# Exploring substitutions in a nanobody against TsaE

The target is TsaE, a tRNA threonylcarbamoyladenosine biosynthesis protein from an Elusimicrobiota bacterium.

Target sequence: MKYIATSVEETYKIASEIVKKYVKKYNIVFFLLYGNLGSGKTEFVKGVAEGLGFNKKQIKSPTFVYVTEVFNKKYKLFHIDFYRIEKKFVSDIVHDLLENIDLERKKMVFCFEWADKISYKTKLLLANITHAVIAEIKFKMVSSTERKIVVYEK

Starting binder, a 121-residue nanobody: QVQLVESGGGLVQAGGSLRLSCAASGYTVNIYSMGWFRQAPGKEREGVAAMHRFISIALYADSVKGRFTISRDKGKNTVYLQMDSLKPEDTATYYCAAQTVSENGGDFDHWGQGTQVTVSS

Numbering is sequential along each chain and follows no antibody scheme. The site on the target includes a largely hydrophobic loop from Pro62 to Tyr66, a strand from Val67 to Phe71 carrying the acidic Glu69, and a helical surface bearing Phe89, Ile93, Asp96 and Leu97. All structures and outcomes here are computed, and none has been tested experimentally.

## Trial 1: A50P+L59P

In the binder's CDR2, Ala50 rests on target Phe64, and Leu59 lies against Phe64, Val65 and Tyr66. Is binding gained or reduced with two prolines?

Prediction: Neither; it is about unchanged, so the starting design stays. Pro50 keeps Phe64, Pro59 meets target Tyr66 and Ile85, and binder Phe37 picks up Phe64. The new packing may offset what is lost.

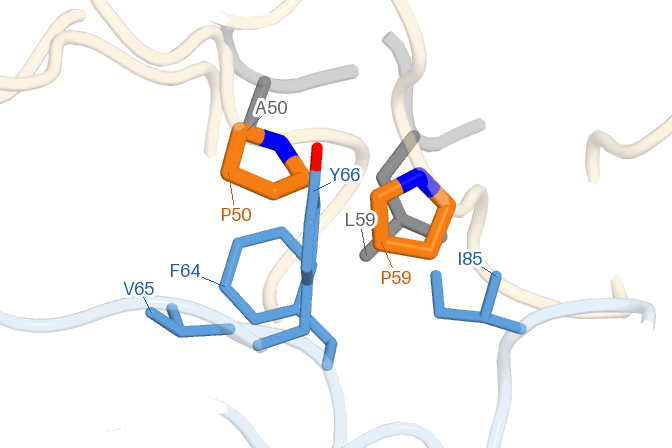
A50P+L59P beside target Phe64, Val65, Tyr66 and Ile85, with old side chains gray, new ones orange and target residues blue. Throughout, dashed lines are the polar contacts of just the one model drawn; the text follows the consensus of the predictions, so the two can differ.

## Trial 2: A50W+I55R

Binder Ala50 touches target Phe64, while Ile55, also in CDR2, nestles among target Tyr66, Val67, Ile93, Asp96 and Leu97. Does this pair compromise binding?

Prediction: Yes, severely, and it is dropped. No reliable bound structure emerges. Tryptophan may be too bulky, or arginine's charge may suit its mostly greasy surroundings poorly.

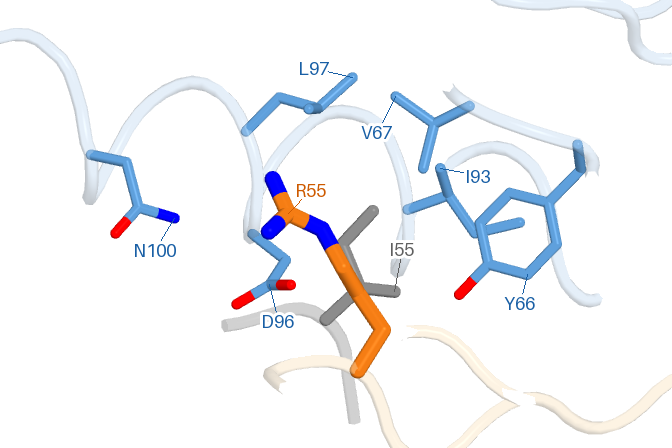
I55R among target Tyr66, Val67, Ile93, Asp96 and Leu97.

## Trial 3: I55L+G106N

Binder Ile55 sits in that hydrophobic cluster, and CDR3's Gly106 only grazes target Gln58, Lys60 and Thr68. Is I55L+G106N an upgrade?

Prediction: No, a large downgrade, so the starting design remains. The binder cannot be placed with confidence. Leucine preserves hydrophobicity, so shape may matter at 55, but the asparagine could equally be responsible.

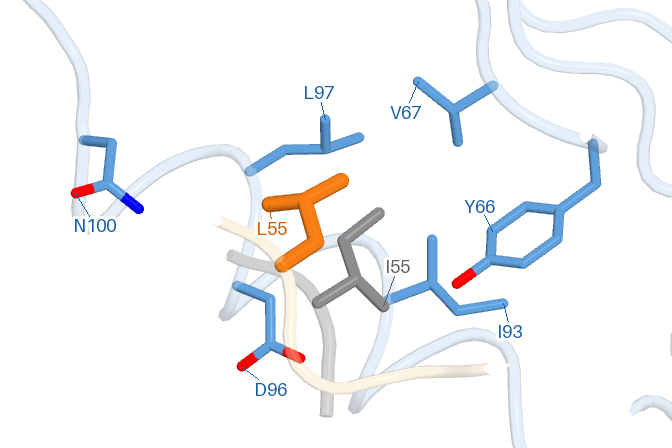
I55L beside target Tyr66, Val67, Ile93 and Leu97.

## Trial 4: S33A+F108V

Ser33 in CDR1 brushes target Val65, and Phe108 in CDR3 packs against it. Would this variant be preferred over the best design so far?

Prediction: Yes, it is expected to bind better and is carried forward. Ala33 now presses on Val65, while Val108 has no lasting contact. Binder Phe37 gains target Phe64, and binder Leu59 gains target Arg84. Removing a hydroxyl beside a hydrophobic loop may help, though neither substitution is tested alone.

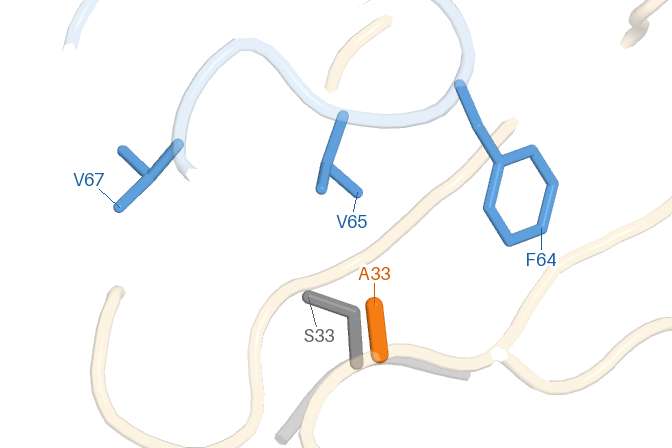
S33A near target Phe64, Val65 and Val67.

## Trial 5: R53G+S56T

In CDR2, Arg53 forms a salt bridge with target Glu69 but lies near the target's like-charged Lys76. Binder Ser56 hydrogen-bonds to target Asp96 through both backbone and side chain. Is this variant a gain, a loss or neutral for binding?

Prediction: A large loss, and it is discarded. With no dependable pose, the cause is uncertain. Glycine might loosen CDR2, or threonine's branch might crowd it.

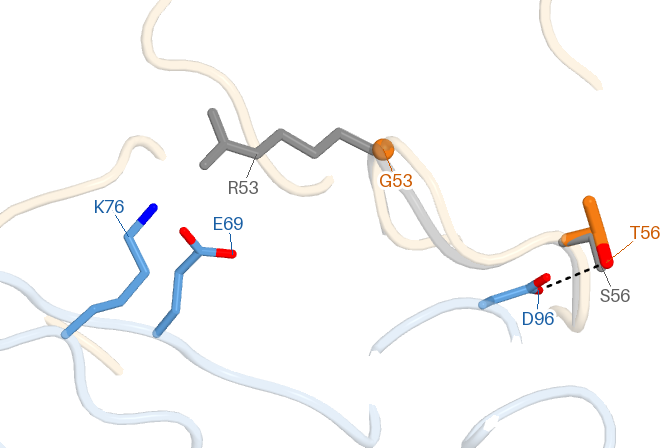
R53G+S56T with target Glu69, Lys76 and Asp96.

## Trial 6: G35N+A50V

Gly35 in CDR1 hardly reaches target Phe64, while binder Ala50 now rests on Phe64 and Val65. Is binding gained or reduced by enlarging both?

Prediction: Reduced, so neither is kept. Asn35 skims Val65, and Val50 meets target Phe64 and Tyr66. Binder Ala33 and Phe37 lose their packing, and binder His52 loses its hydrogen bond to target Glu69, although binder Gln99 gains Val65. The added bulk may disturb how neighboring residues fit.

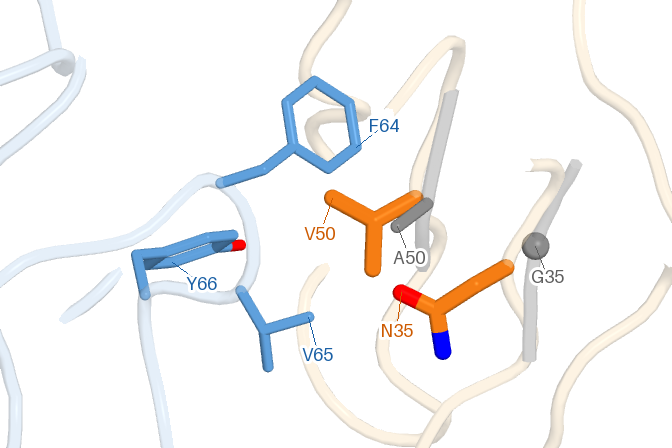
G35N+A50V beside target Phe64, Val65 and Tyr66.

## Trial 7: A33M+A58L

Binder Ala33 sits against target Val65, and CDR2's Ala58 lightly touches target Tyr66. Do longer side chains compromise binding?

Prediction: Yes, badly, and both alanines stay. No convincing complex is found. Both replacements are hydrophobic, so lack of room is a plausible cause.

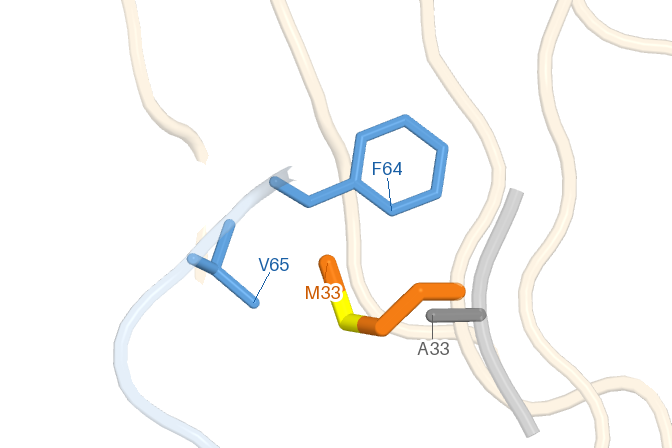
A33M next to target Phe64 and Val65.

## Trial 8: S56Y+L59K

Binder Ser56 hydrogen-bonds to target Asp96, and binder Leu59 lies against target Val65, Tyr66 and Arg84. Is this pair an upgrade?

Prediction: No, a steep downgrade, and it is set aside. The binder's placement becomes uncertain. Lysine would bring positive charge near Arg84, and tyrosine may not fit where serine does.

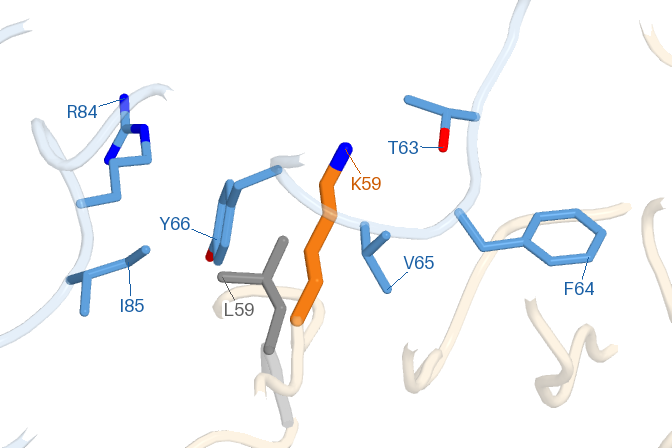
L59K among target Phe64, Val65, Tyr66, Arg84 and Ile85.

## Trial 9: Q99M+V108W

In CDR3, Gln99 leans on target Phe64, while Val108 makes no consistent contact. Would this variant be preferred for engaging the target?

Prediction: Yes, it binds better in the model and becomes the best design so far. Met99 packs against target Pro62 and Val65, while Trp108 touches Val65 and hydrogen-bonds to the backbone of target Thr63. Binder Leu59 trades target Arg84 for Ile85, binder Ala61 gains Phe64, and binder Ala33 and Phe37 lose their packing. The pair probably complements the hydrophobic loop, with tryptophan also supplying a hydrogen-bond donor that valine lacks.

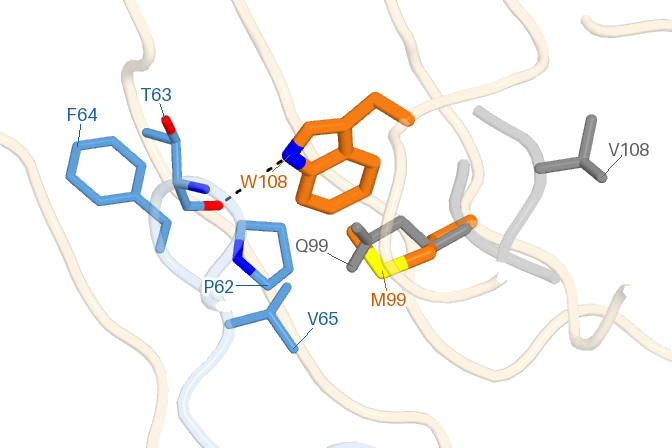
Q99M+V108W against target Pro62, Thr63, Phe64 and Val65.

## Trial 10: I55Y+W108N

Binder Ile55 reaches from target Tyr66 and Val67 to the helical surface, and binder Trp108 holds target Thr63 and Val65. Should this variant be labelled gain, loss or neutral?

Prediction: Loss, by a wide margin, so it is dropped. No trustworthy pose remains. Tyrosine may overfill its space, while asparagine gives up tryptophan's broad packing surface.

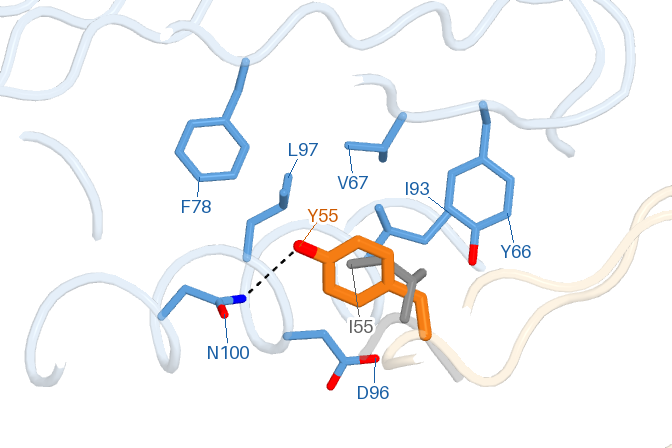
I55Y among target Tyr66, Val67, Phe78, Ile93 and Leu97.

## Trial 11: F54Y+S56N

In CDR2, Phe54 rests on target Leu97 and Asn100, and Ser56 bonds to target Asp96. Is binding gained or reduced with F54Y+S56N?

Prediction: Neither; it is much the same, and the best design so far stands. Tyr54 keeps both partners, while Asn56 keeps only the backbone bond. Binder His52 and Arg53 lose their polar links to target Glu69, and binder Ile55 loses Leu97. The contacts do not explain why these losses cost so little.

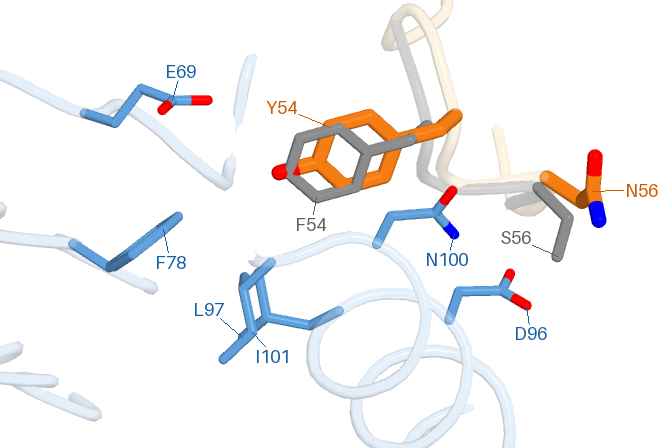
F54Y+S56N with target Glu69, Asp96, Leu97 and Asn100.

## Trial 12: Y32R+G106P

Tyr32 in CDR1 lies on target Thr68 and Glu69, while binder Gly106 just brushes target Lys60 and Pro62. Do these substitutions compromise binding?

Prediction: They don't; they greatly strengthen modelled binding, and both are carried forward. Arg32 forms a salt bridge with Glu69, which binder His52 and Arg53 release, and Pro106 packs against Thr68. Binder Phe37, Leu59 and Trp108 gain target Thr63, Arg84 and Pro62 respectively, while binder Phe54 loses target Leu97. Better charge pairing and a stiffer CDR3 may both contribute, but their shares cannot be separated.

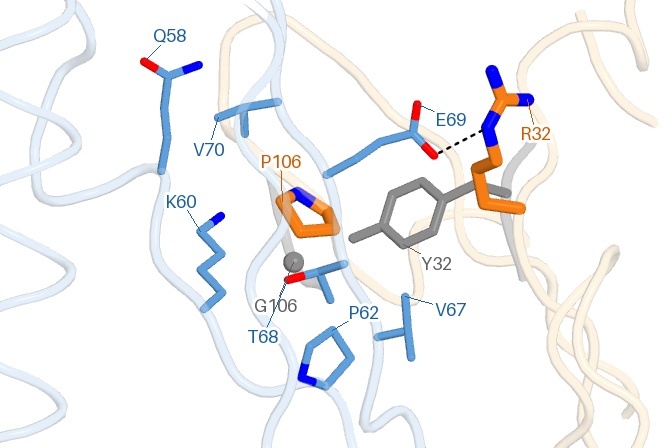
Y32R+G106P near target Lys60, Pro62, Thr68 and Glu69.

## Trial 13: I55M+W108S

Binder Ile55 contacts target Tyr66, Ile93, Asp96 and Leu97, while binder Trp108 engages target Pro62, Thr63 and Val65. Is I55M+W108S an upgrade?

Prediction: No, a major downgrade, and it is not kept. The binder shifts, Met55 exchanges Ile93 for target Val67, and Ser108 finds no stable partner. Binder Leu59 also loses target Tyr66 and Ile85. Losing tryptophan's hold is a likely cause, though methionine may contribute.

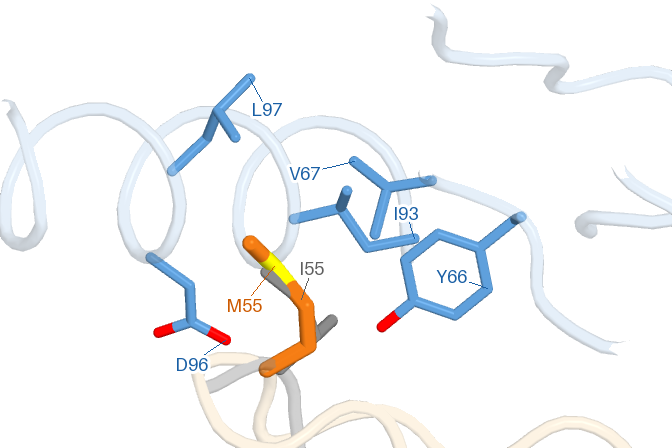
I55M among target Tyr66, Val67, Ile93, Asp96 and Leu97.

## Trial 14: G105S+P106G

In CDR3, Gly105 grazes target Gln58 and Val70, and Pro106 sits on target Thr68. Would this variant be preferred over the best design so far?

Prediction: No, the existing design is expected to bind far better and stays. Ser105 and Gly106 make only glancing contacts. Among other changes, binder Met99 trades target Pro62 for Thr68, and binder Phe37 loses target Thr63. This fits a role for proline's packing and rigidity, although G105S is not ruled out.

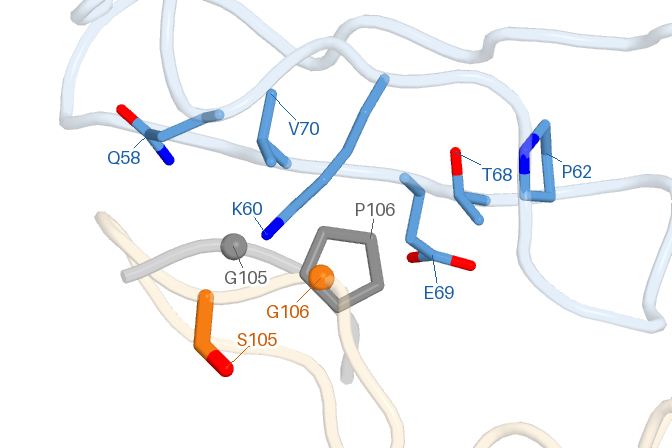
G105S+P106G beside target Gln58, Thr68, Glu69 and Val70.

## Trial 15: I57M+W108K

Ile57 in CDR2 makes a backbone hydrogen bond to target Tyr66 and packs against target Phe89 and Ile93. Binder Trp108 covers the target loop at Pro62, Thr63 and Val65. Is this variant a gain, a loss or neutral?

Prediction: A heavy loss, and it is discarded. The binder moves, Met57 keeps its packing but loses the backbone bond, and Lys108 makes no persistent contact. Binder Ile55 and Ser56 each lose an interaction with target Asp96. Lysine probably replaces an aromatic ring poorly here, but its effect is not isolated.

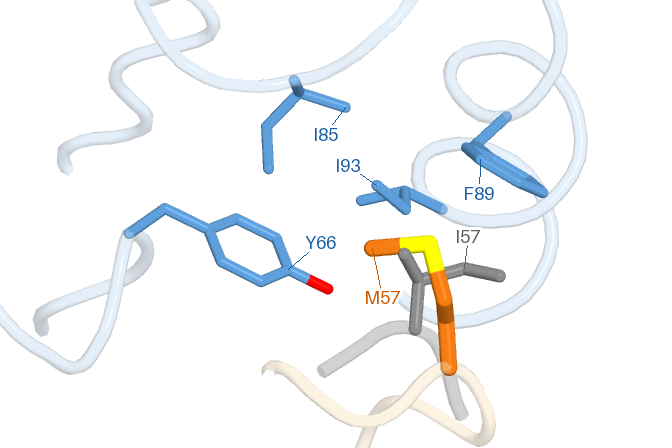
I57M with target Tyr66, Ile85, Phe89 and Ile93.

## The final design

The overall best comes from trial 12. It carries Y32R+S33A+Q99M+G106P+F108W relative to the start and is predicted to bind far better, with a confidently modelled interface.

Final sequence: QVQLVESGGGLVQAGGSLRLSCAASGYTVNIRAMGWFRQAPGKEREGVAAMHRFISIALYADSVKGRFTISRDKGKNTVYLQMDSLKPEDTATYYCAAMTVSENGPDWDHWGQGTQVTVSS

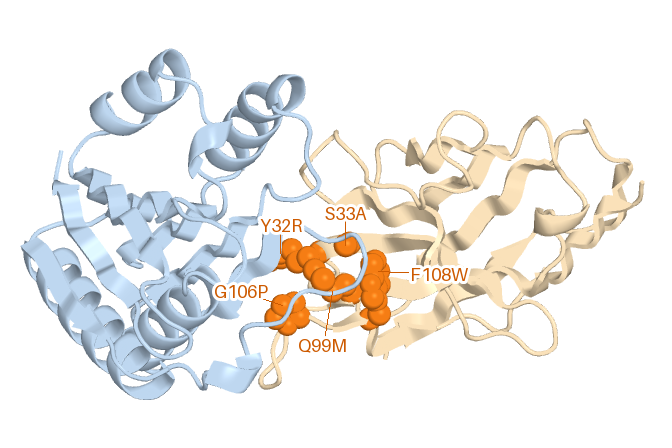
The final complex, with the target pale blue, the binder pale orange and side chains that differ from the start as orange spheres.

## What this target wants

Substitutions came in pairs, so preferences at single positions are inferences. Against the target's Pro62 to Val65 stretch, the predictions favor hydrophobic side chains: methionine at binder position 99 and tryptophan, which can also bond to the backbone, at 108. Along the strand, they favor a positive charge at binder position 32 for target Glu69 and proline at 106 against target Thr68. The acidic binder Asp107 pairs with target Lys60.

In CDR2, the predictions favor keeping hydrophobic Ile55, Ile57 and Leu59 around target Tyr66, along with the backbone bonds from binder Ser56 to target Asp96 and from Ile57 to Tyr66.

They argue against bulk at binder positions 33, 35 and 50, against exchanging Trp108 for a small polar or charged residue, and against replacing Ile55, since every pair that altered it fared far worse.